Substitutions in an antibody Fv against a YolD-like protein

The target was a YolD-like protein: MARNQRLVTDLDFQEAVEKQAAVRVFKDDHMVDSNAVVLRYSEKTVVVQTRVSDLTYYDRETCEFFEMKK

The starting Fv and initial reference, numbered sequentially along each chain: VH: QVQLQQSGPRLVRPSQTLSLTCAISGDSITSEGYSWSWIRQSPSRGLEWLGRTRSRPSGKDDYAVSVKSRITVNPDTSRNQFTLQLNSVTPEDTALYYCARLNPYSIDPEKYKSYWGQGTLVTVSS VL: QSALTQPASVSGSPGQSITISCTGTSSINIGIYGASWYQQHPDKAPKVLLYESNMRLSGVSSRFSGSKSGNTASLTISGLQAEDQADYHCSSFTGSRQGVFGGGTKLTVL

Backbone model:
């Protein structure tokens, strides 16, 4: 069973970008995205690709990101 | 305060290996989050990213498809520098070569700021 | 042939505004990966002006602005000054996250 790792640090997000990791995104304990690919990040923001032409900017402080293992 | 200083030959013969060195001051090659890259510029191709080594000890190197079979970028943590090796050069490899510290995956302004070496014009000719 | 398409040259008079376009391909999706803009004066290394299509680095004049629409990024320079005469390069990423550059645009201020 693959274990979901929470992304917290800048290093976590850097690795996610480099390996094109898919994540689940939660806000207020609700999953708001799945299979979202991490594109880039800042101290306050994580940018994900949710579909071929769709971006979503998530607030890094209010959202939680979990790497999806295959 | 971060400075990149390039060195290496300016004339290389066809079929030989082009080797350039980039010495880093004001930062460490092991600093997290940075891409230590080589970029070249010529009138015919403009700016062309060639490859990089990463700041983490076990980071993956990444190379442009056009040169992937011929290029190596090597970190040297003990000397705080990184090198370009480009094998089997031809006159098409004549260009102005730059080294750079980049952070292309962050959108924080201070991390995104790039630092470039002074450039080395390399001519590949008999 | 560049991965990103820019006009080869643009000109304007002092005080005018000009816009430089940068268009990706099916594999270079500016709408997804964003764009950066570099200014390069003669005999100097490129310097980043804008990233994330429209974010200015500290110390970059507000006369420089950027936008994107679909697979095209645009750099606009308002109030042209003589020192703006330079080459301008756009940059983005492939799907495998390799950096790519446009062919560059030579801006002449007449």
């Amino acid at each position: 069973m693959a274990r979901n790792q929470r992304l917290v640090t800048d290093l976590d997000f850097q690795e996610a970008v480099e390996k094109q990791a898919a994540v689940r995104v939660f806000k207020d304990d609700h999953m708001v995205d799945s299979n979202a690919v991490v594109l880039r990040y800042s101290e306050k923001t994580v940018v994900v690709q949710t579909r071929v032409s769709d971006l979503t900017y998530y607030d890094r402080e209010t959202c939680e990101f979990f790497e999806m293992k295959k | 305060q971060v400075q990149l200083q390039q060195s290496g030959p300016r004339l290389v013969r066809p079929s030989q290996t082009l080797s350039l060195t980039c010495a880093i001051s004001g930062d460490s090659i092991t600093s997290e989050g940075y891409s230590w890259s080589w970029i070249r510029q010529s009138p015919s191709r403009g700016l062309e990213w060639l490859g990089r080594t990463r700041s983490r000890p076990s980071g993956k190197d990444d190379y442009a498809v056009s040169v992937k079979s011929r290029i190596t970028v090597n970190p040297d943590t003990s000397r705080n520098q990184f090198t370009l090796q480009l094998n089997s050069v031809t006159p098409e490899d004549t260009a102005l070569y730059y080294c750079a510290r980049l952070n292309p995956y962050s959108i924080d302004p201070e991390k995104y700021k790039s630092y470039w070496g002074q450039g080395t014009l390399v001519t590949v000719s008999s | 042939q560049s991965a990103l398409t820019q006009p080869a040259s643009v000109s304007g008079s002092p005080g005018q505004s000009i816009t430089i376009s940068c268009t990706g391909t099916s594999s270079i999706n500016i709408g997804i990966y964003g764009a950066s803009w570099y200014q390069q004066h003669p005999d100097k290394a490129p310097k980043v002006l804008l990233y994330e299509s429209n974010m200015r680095l500290s110390g970059v004049s507000s006369r420089f602005s950027g936008s994107k629409s679909g697979n095209t990024a645009s750099l606009t320079i308002s109030g042209l000054q003589a020192e703006d005469q330079a080459d301008y390069h756009c940059s983005s990423f492939t799907g495998s996250r390799q950096g790519v550059f446009g062919g560059g645009t030579k801006l002449t201020v007449l």

All structures and effects here were predicted, and none rests on a binding measurement.

Heavy-chain R56M/Y105R with light-chain E52S ranked far worse than the reference. Heavy-chain Arg56 and light-chain Glu52 had formed salt bridges with target Glu15 and Arg40, respectively, while heavy-chain Tyr105 lay against target Val17 and Glu18. The mutant could not be placed reliably, and no single substitution could be blamed.

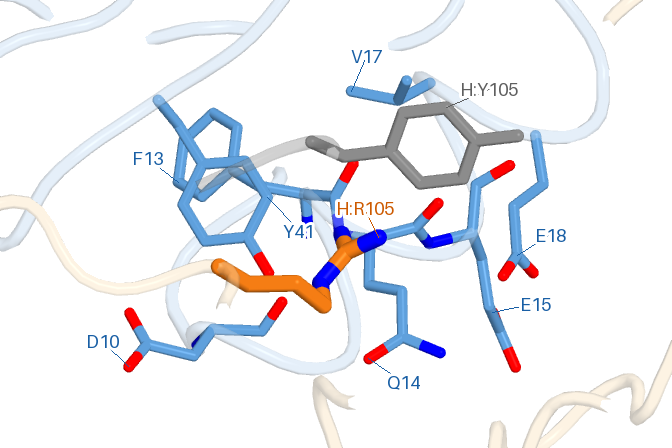
Heavy-chain Y105R overlaid on the reference pose, old side chain gray and new orange, with target residues including Val17, Glu18 and Tyr41 in blue. Dashes in these pictures mark polar contacts in a single prediction; a bond that most other predictions lack is treated as absent in the text.

Light-chain N29F alone sharply decreased predicted affinity. The asparagine had only grazed target Val52, and the phenylalanine's position was uncertain, so the contacts did not explain the loss.

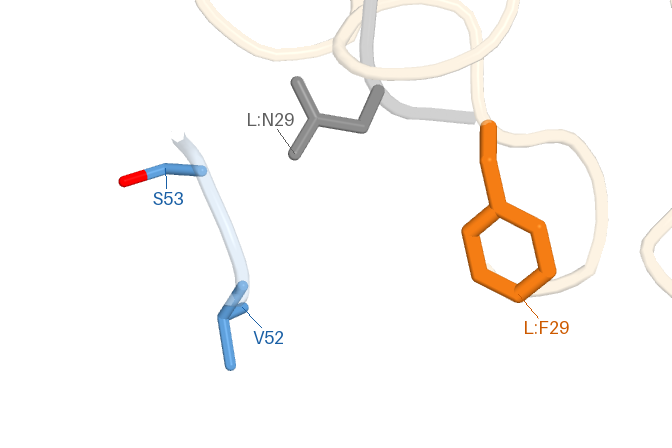
Light-chain N29F beside target Val52 and Ser53.

Light-chain I32F was expected to hurt badly. The isoleucine had nestled among target Leu39, Gln49, Ser53 and Leu55, its backbone hydrogen-bonded to Arg40. No dependable binding mode emerged, perhaps because a rigid ring did not fit where the branched side chain had.

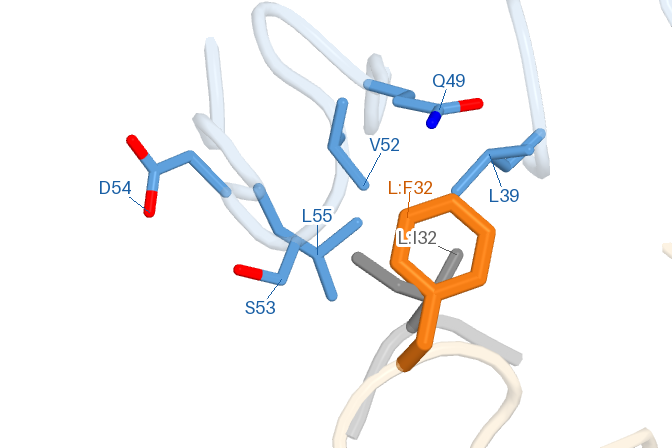
Light-chain I32F among target Leu39, Gln49, Ser53 and Leu55.

Heavy-chain S106D/I107L with light-chain I32A greatly underperformed in silico and gave no trustworthy pose. Alanine probably left the patch around target Leu39 underfilled. However, heavy-chain Ile107 had rested along target Arg40, Tyr41 and Ser42, with the neighbouring serine near Tyr41, so those substitutions may also have contributed.

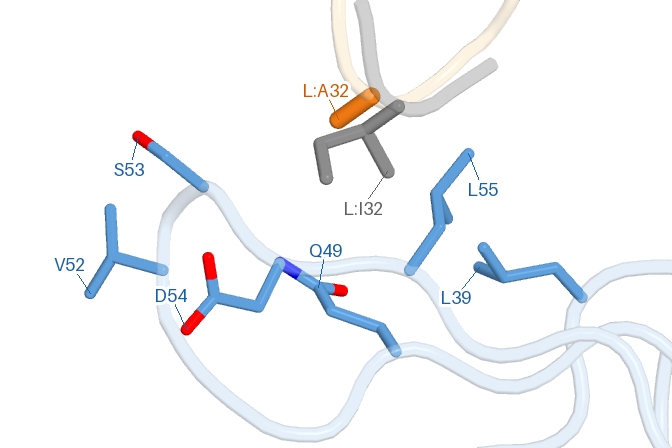
Light-chain I32A overlaid on the reference pose, near target Leu39, Gln49 and Leu55.

Light-chain Y33F/G34N/S96V was expected to be a much weaker binder. Light-chain Phe33 only skimmed target Leu39, where tyrosine had packed, while the new asparagine and valine remained marginal to target Arg40 and Gln20. Light-chain Glu52 also lost its hydrogen bond to target Tyr57, suggesting a looser fit in this region.

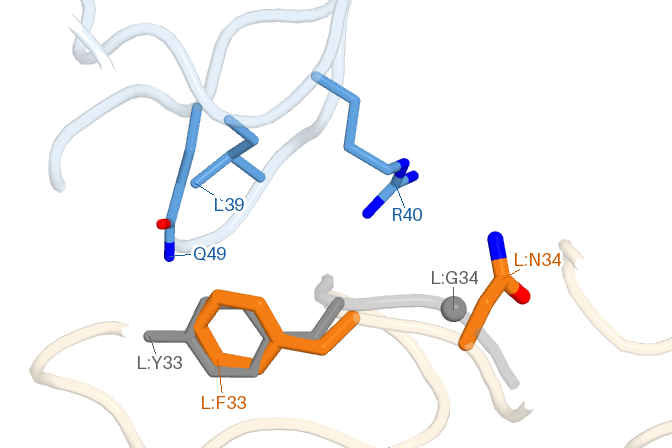
Light-chain Y33F/G34N with target Leu39, Arg40 and Gln49.

Predicted affinity fell steeply with light-chain G31W/I32G/G34R, and the complex was poorly defined. Glycine removed the side chain that had covered target Leu39 and Leu55. The other substitutions added bulk near target Leu55 and positive charge near Arg40, either of which could have compounded the loss.

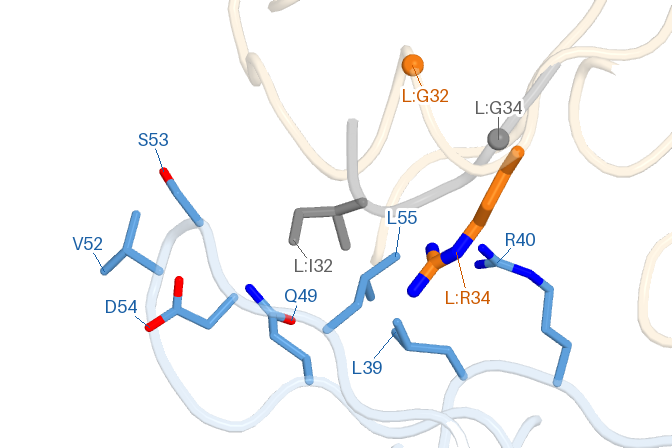
Light-chain I32G/G34R overlaid on the reference pose, near target Leu39, Arg40 and Leu55.

Heavy-chain Y105V/D108E with light-chain S96T ranked far worse, with no reliable placement. Valine probably could not span target Val17 and Glu18 as the tyrosine ring had. Glutamate lengthened a side chain already pressed against target Ser42 and Glu43 while retaining its unfavorable charge.

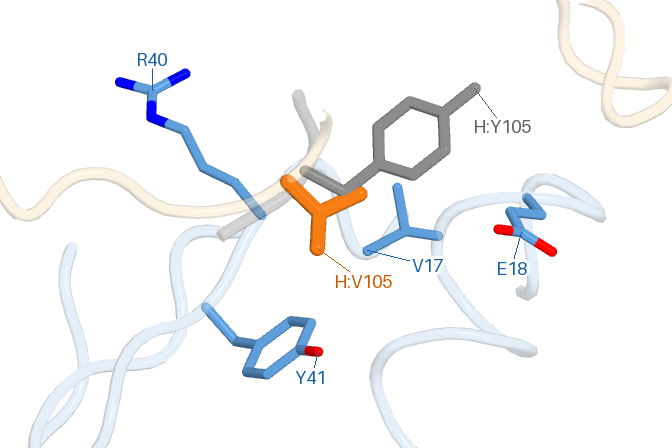
Heavy-chain Y105V with target Val17, Glu18 and Tyr41.

Heavy-chain Y105V with light-chain E52T/S96T also underperformed severely in silico. The pose was uncertain, but both the ring against target Val17 and the carboxylate paired with target Arg40 were gone. Heavy-chain Tyr105 looked important, although it was never changed alone.

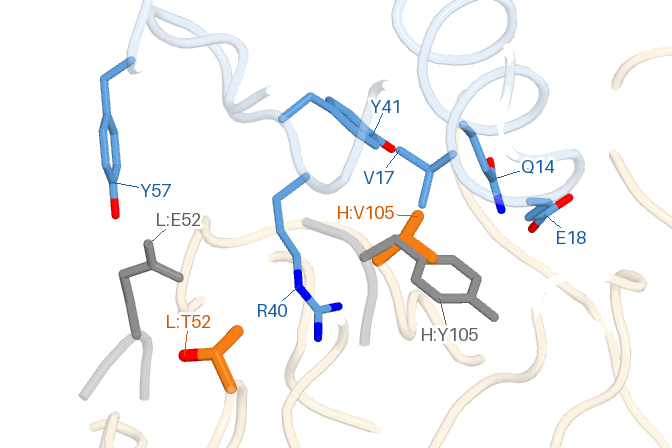
Heavy-chain Y105V and light-chain E52T with target Val17, Glu18, Arg40 and Tyr57.

Heavy-chain S106T with light-chain E52T/S96G decreased predicted affinity. Light-chain Thr52 still touched target Arg40 but lacked the salt bridge and the hydrogen bond to Tyr57. The pose shifted, and heavy-chain Asp108 lost its bond to the target Glu43 backbone. New contacts, including a hydrogen bond from heavy-chain Thr106 to the target Tyr41 backbone, apparently did not compensate.

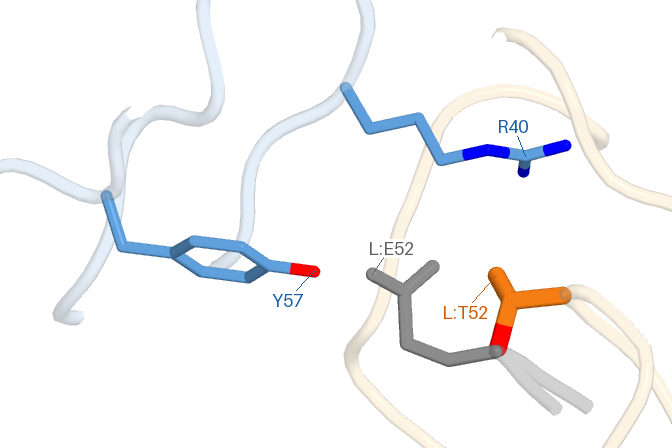
Light-chain E52T with target Arg40 and Tyr57.

On its own, heavy-chain I107D ranked far worse. The isoleucine had lain along the target strand from Arg40 to Ser42, pairing backbone to backbone with Tyr41. The mutant had no convincing pose; burying a carboxylate there, near acidic target Glu43, was probably costly.

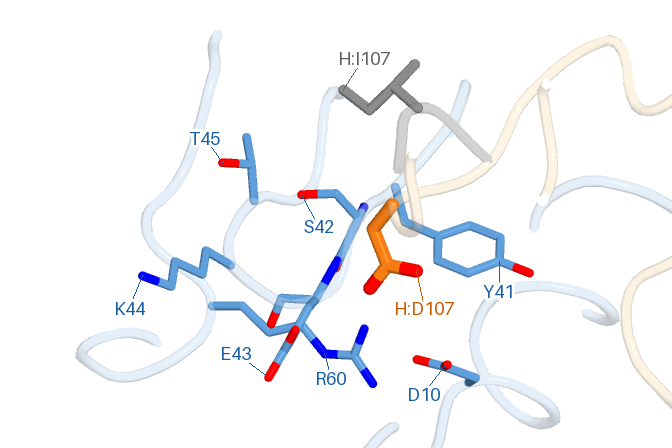
Heavy-chain I107D overlaid on the reference pose, near target Tyr41, Ser42 and Glu43.

Light-chain G34A outperformed the reference in silico and replaced it. Alanine, like glycine, only brushed target Arg40, and light-chain Gly95 lost its backbone hydrogen bond to target Gln20. The contacts did not explain the gain, though alanine may have steadied the loop by restricting its backbone.

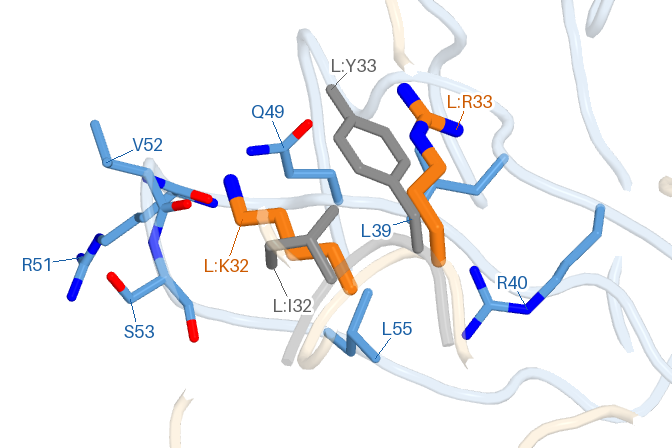
Light-chain G34A beside target Arg40.

Heavy-chain G33L/I107F with light-chain S53N increased predicted affinity and became the reference. Where glycine had scarcely reached target Gln14, heavy-chain Leu33 now leaned on Asp10, Leu11 and Gln14 of the target helix. Heavy-chain Phe107 kept the isoleucine's strand contacts and extended them to target Thr45 and Val47. In addition, heavy-chain Glu32 met target Leu11, and heavy-chain Asn103 hydrogen-bonded to target Gln14 and Tyr41. Light-chain position 53 made no lasting contact before or after, so the added hydrophobic packing was the likelier cause, though no substitution was isolated.

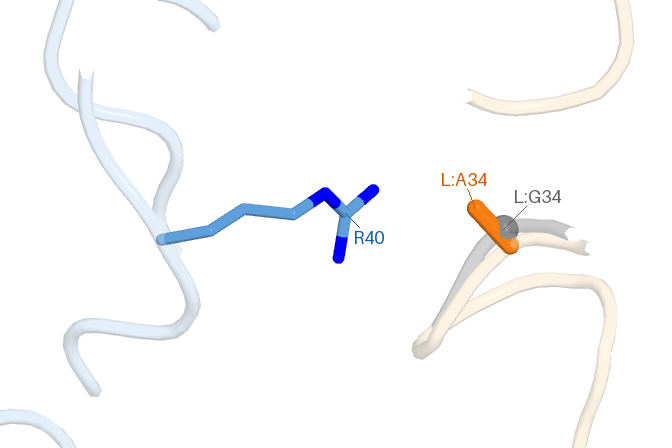
Heavy-chain I107F with target Arg40, Tyr41, Ser42, Thr45 and Val47.

Heavy-chain R56I/D108S with light-chain R97L was expected to be a weaker binder. Heavy-chain Ser108 relieved the charge repulsion with target Asp10 and Glu43 and kept the hydrogen bond to the Glu43 backbone. However, heavy-chain Ile56 gave up a salt bridge, by then with target Glu18, and light-chain Leu97 traded hydrogen bonds to the target Val17 and Val38 backbones for packing against Val17. Losing the arginines probably outweighed any benefit from serine.

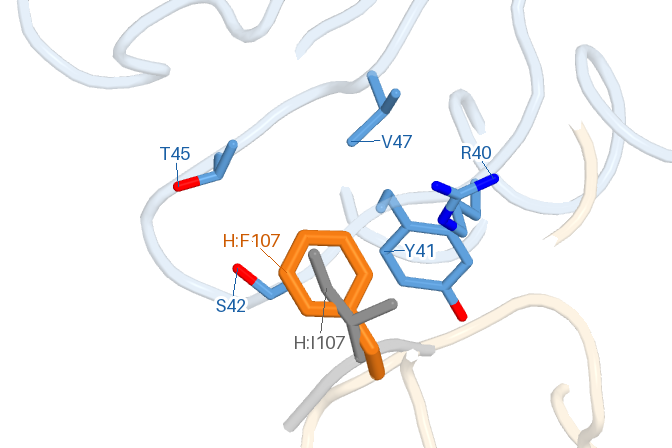
Heavy-chain D108S with target Tyr41, Ser42 and Glu43.

Heavy-chain P109E with light-chain M55L/F93V ranked better and was carried forward as the reference. None of these positions consistently touched the target before or after, so the effect was presumably indirect. Hydrogen bonds appeared from the heavy-chain Leu33 backbone to target Gln14 and from heavy-chain Ser58 to target Glu15, and light-chain Gly95 recovered its bond to target Gln20.

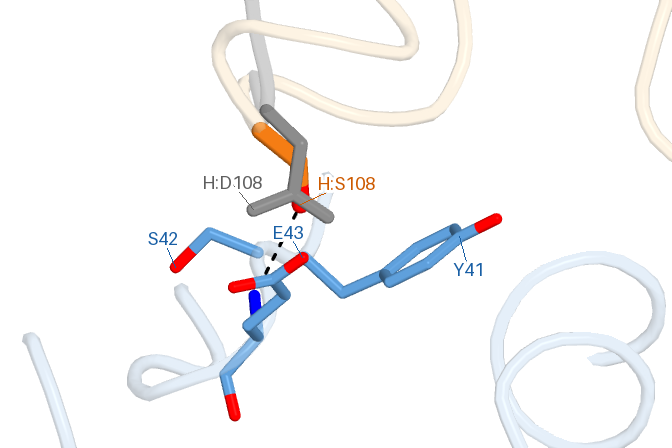
Heavy-chain P109E and light-chain M55L, with no target residue close enough to draw.

Heavy-chain L33W left predicted affinity about unchanged, so leucine stayed. Tryptophan still covered target Asp10 and Leu11 but no longer engaged Gln14, and the hydrogen bonds from heavy-chain Ser58 and Asn103 to target Glu15 and Tyr41 disappeared. Its broader surface may have offset these losses.

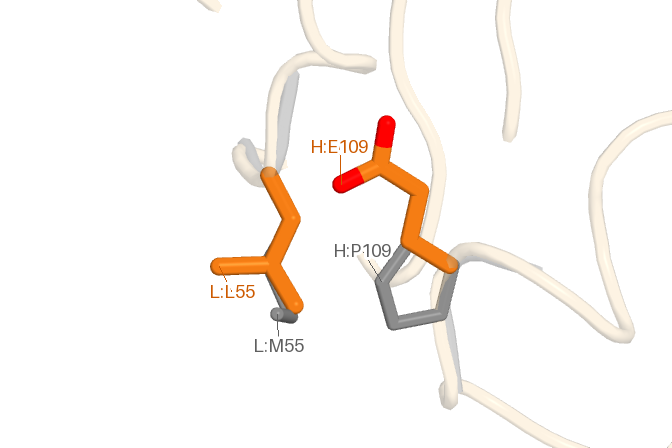
Heavy-chain L33W with target Asp10, Leu11, Gln14 and Tyr41.

The best design ranked far better than the start and carried heavy-chain G33L/I107F/P109E and light-chain G34A/S53N/M55L/F93V: VH: QVQLQQSGPRLVRPSQTLSLTCAISGDSITSELYSWSWIRQSPSRGLEWLGRTRSRPSGKDDYAVSVKSRITVNPDTSRNQFTLQLNSVTPEDTALYYCARLNPYSFDEEKYKSYWGQGTLVTVSS VL: QSALTQPASVSGSPGQSITISCTGTSSINIGIYAASWYQQHPDKAPKVLLYENNLRLSGVSSRFSGSKSGNTASLTISGLQAEDQADYHCSSVTGSRQGVFGGGTKLTVL

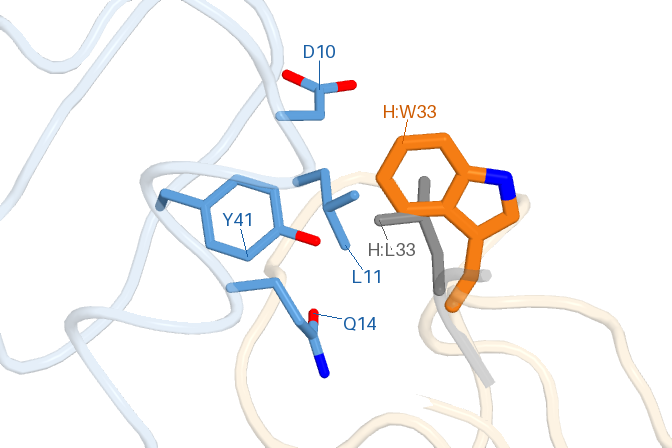
The whole final complex, target pale blue and binder pale orange, with side chains that differ from the start as orange spheres.



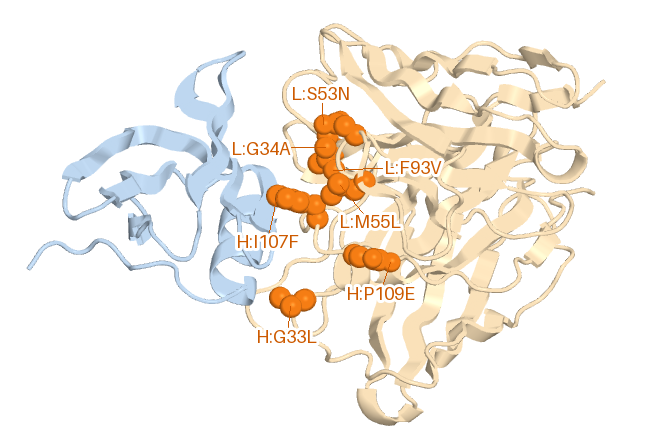

The predictions favored a binder that gripped both the target's strands and its helix. On the strands, heavy-chain position 107 suited a large hydrophobic side chain, phenylalanine in the best design, with its backbone and that of heavy-chain Tyr105 paired to target Tyr41. Light-chain Ile32 and Tyr33 covered target Leu39, and acidic light-chain Glu52 matched target Arg40, with a small alanine preferred over glycine at light-chain position 34.

On the helix, the favored arrangement put leucine or tryptophan at heavy-chain position 33 against target Leu11, and the heavy-chain Tyr105 ring against target Val17. Basic heavy-chain Arg54, Arg56 and Lys111 complemented the target's acidic Glu18, Glu15 and Asp10, while light-chain Arg97 hydrogen-bonded to the target backbone.

The clearest things to avoid were aspartate at heavy-chain position 107 and phenylalanine at light-chain position 29 or 32. Every mutant replacing heavy-chain Arg56 or Tyr105, or light-chain Tyr33 or Glu52, also ranked worse, although that evidence came only from combined substitutions.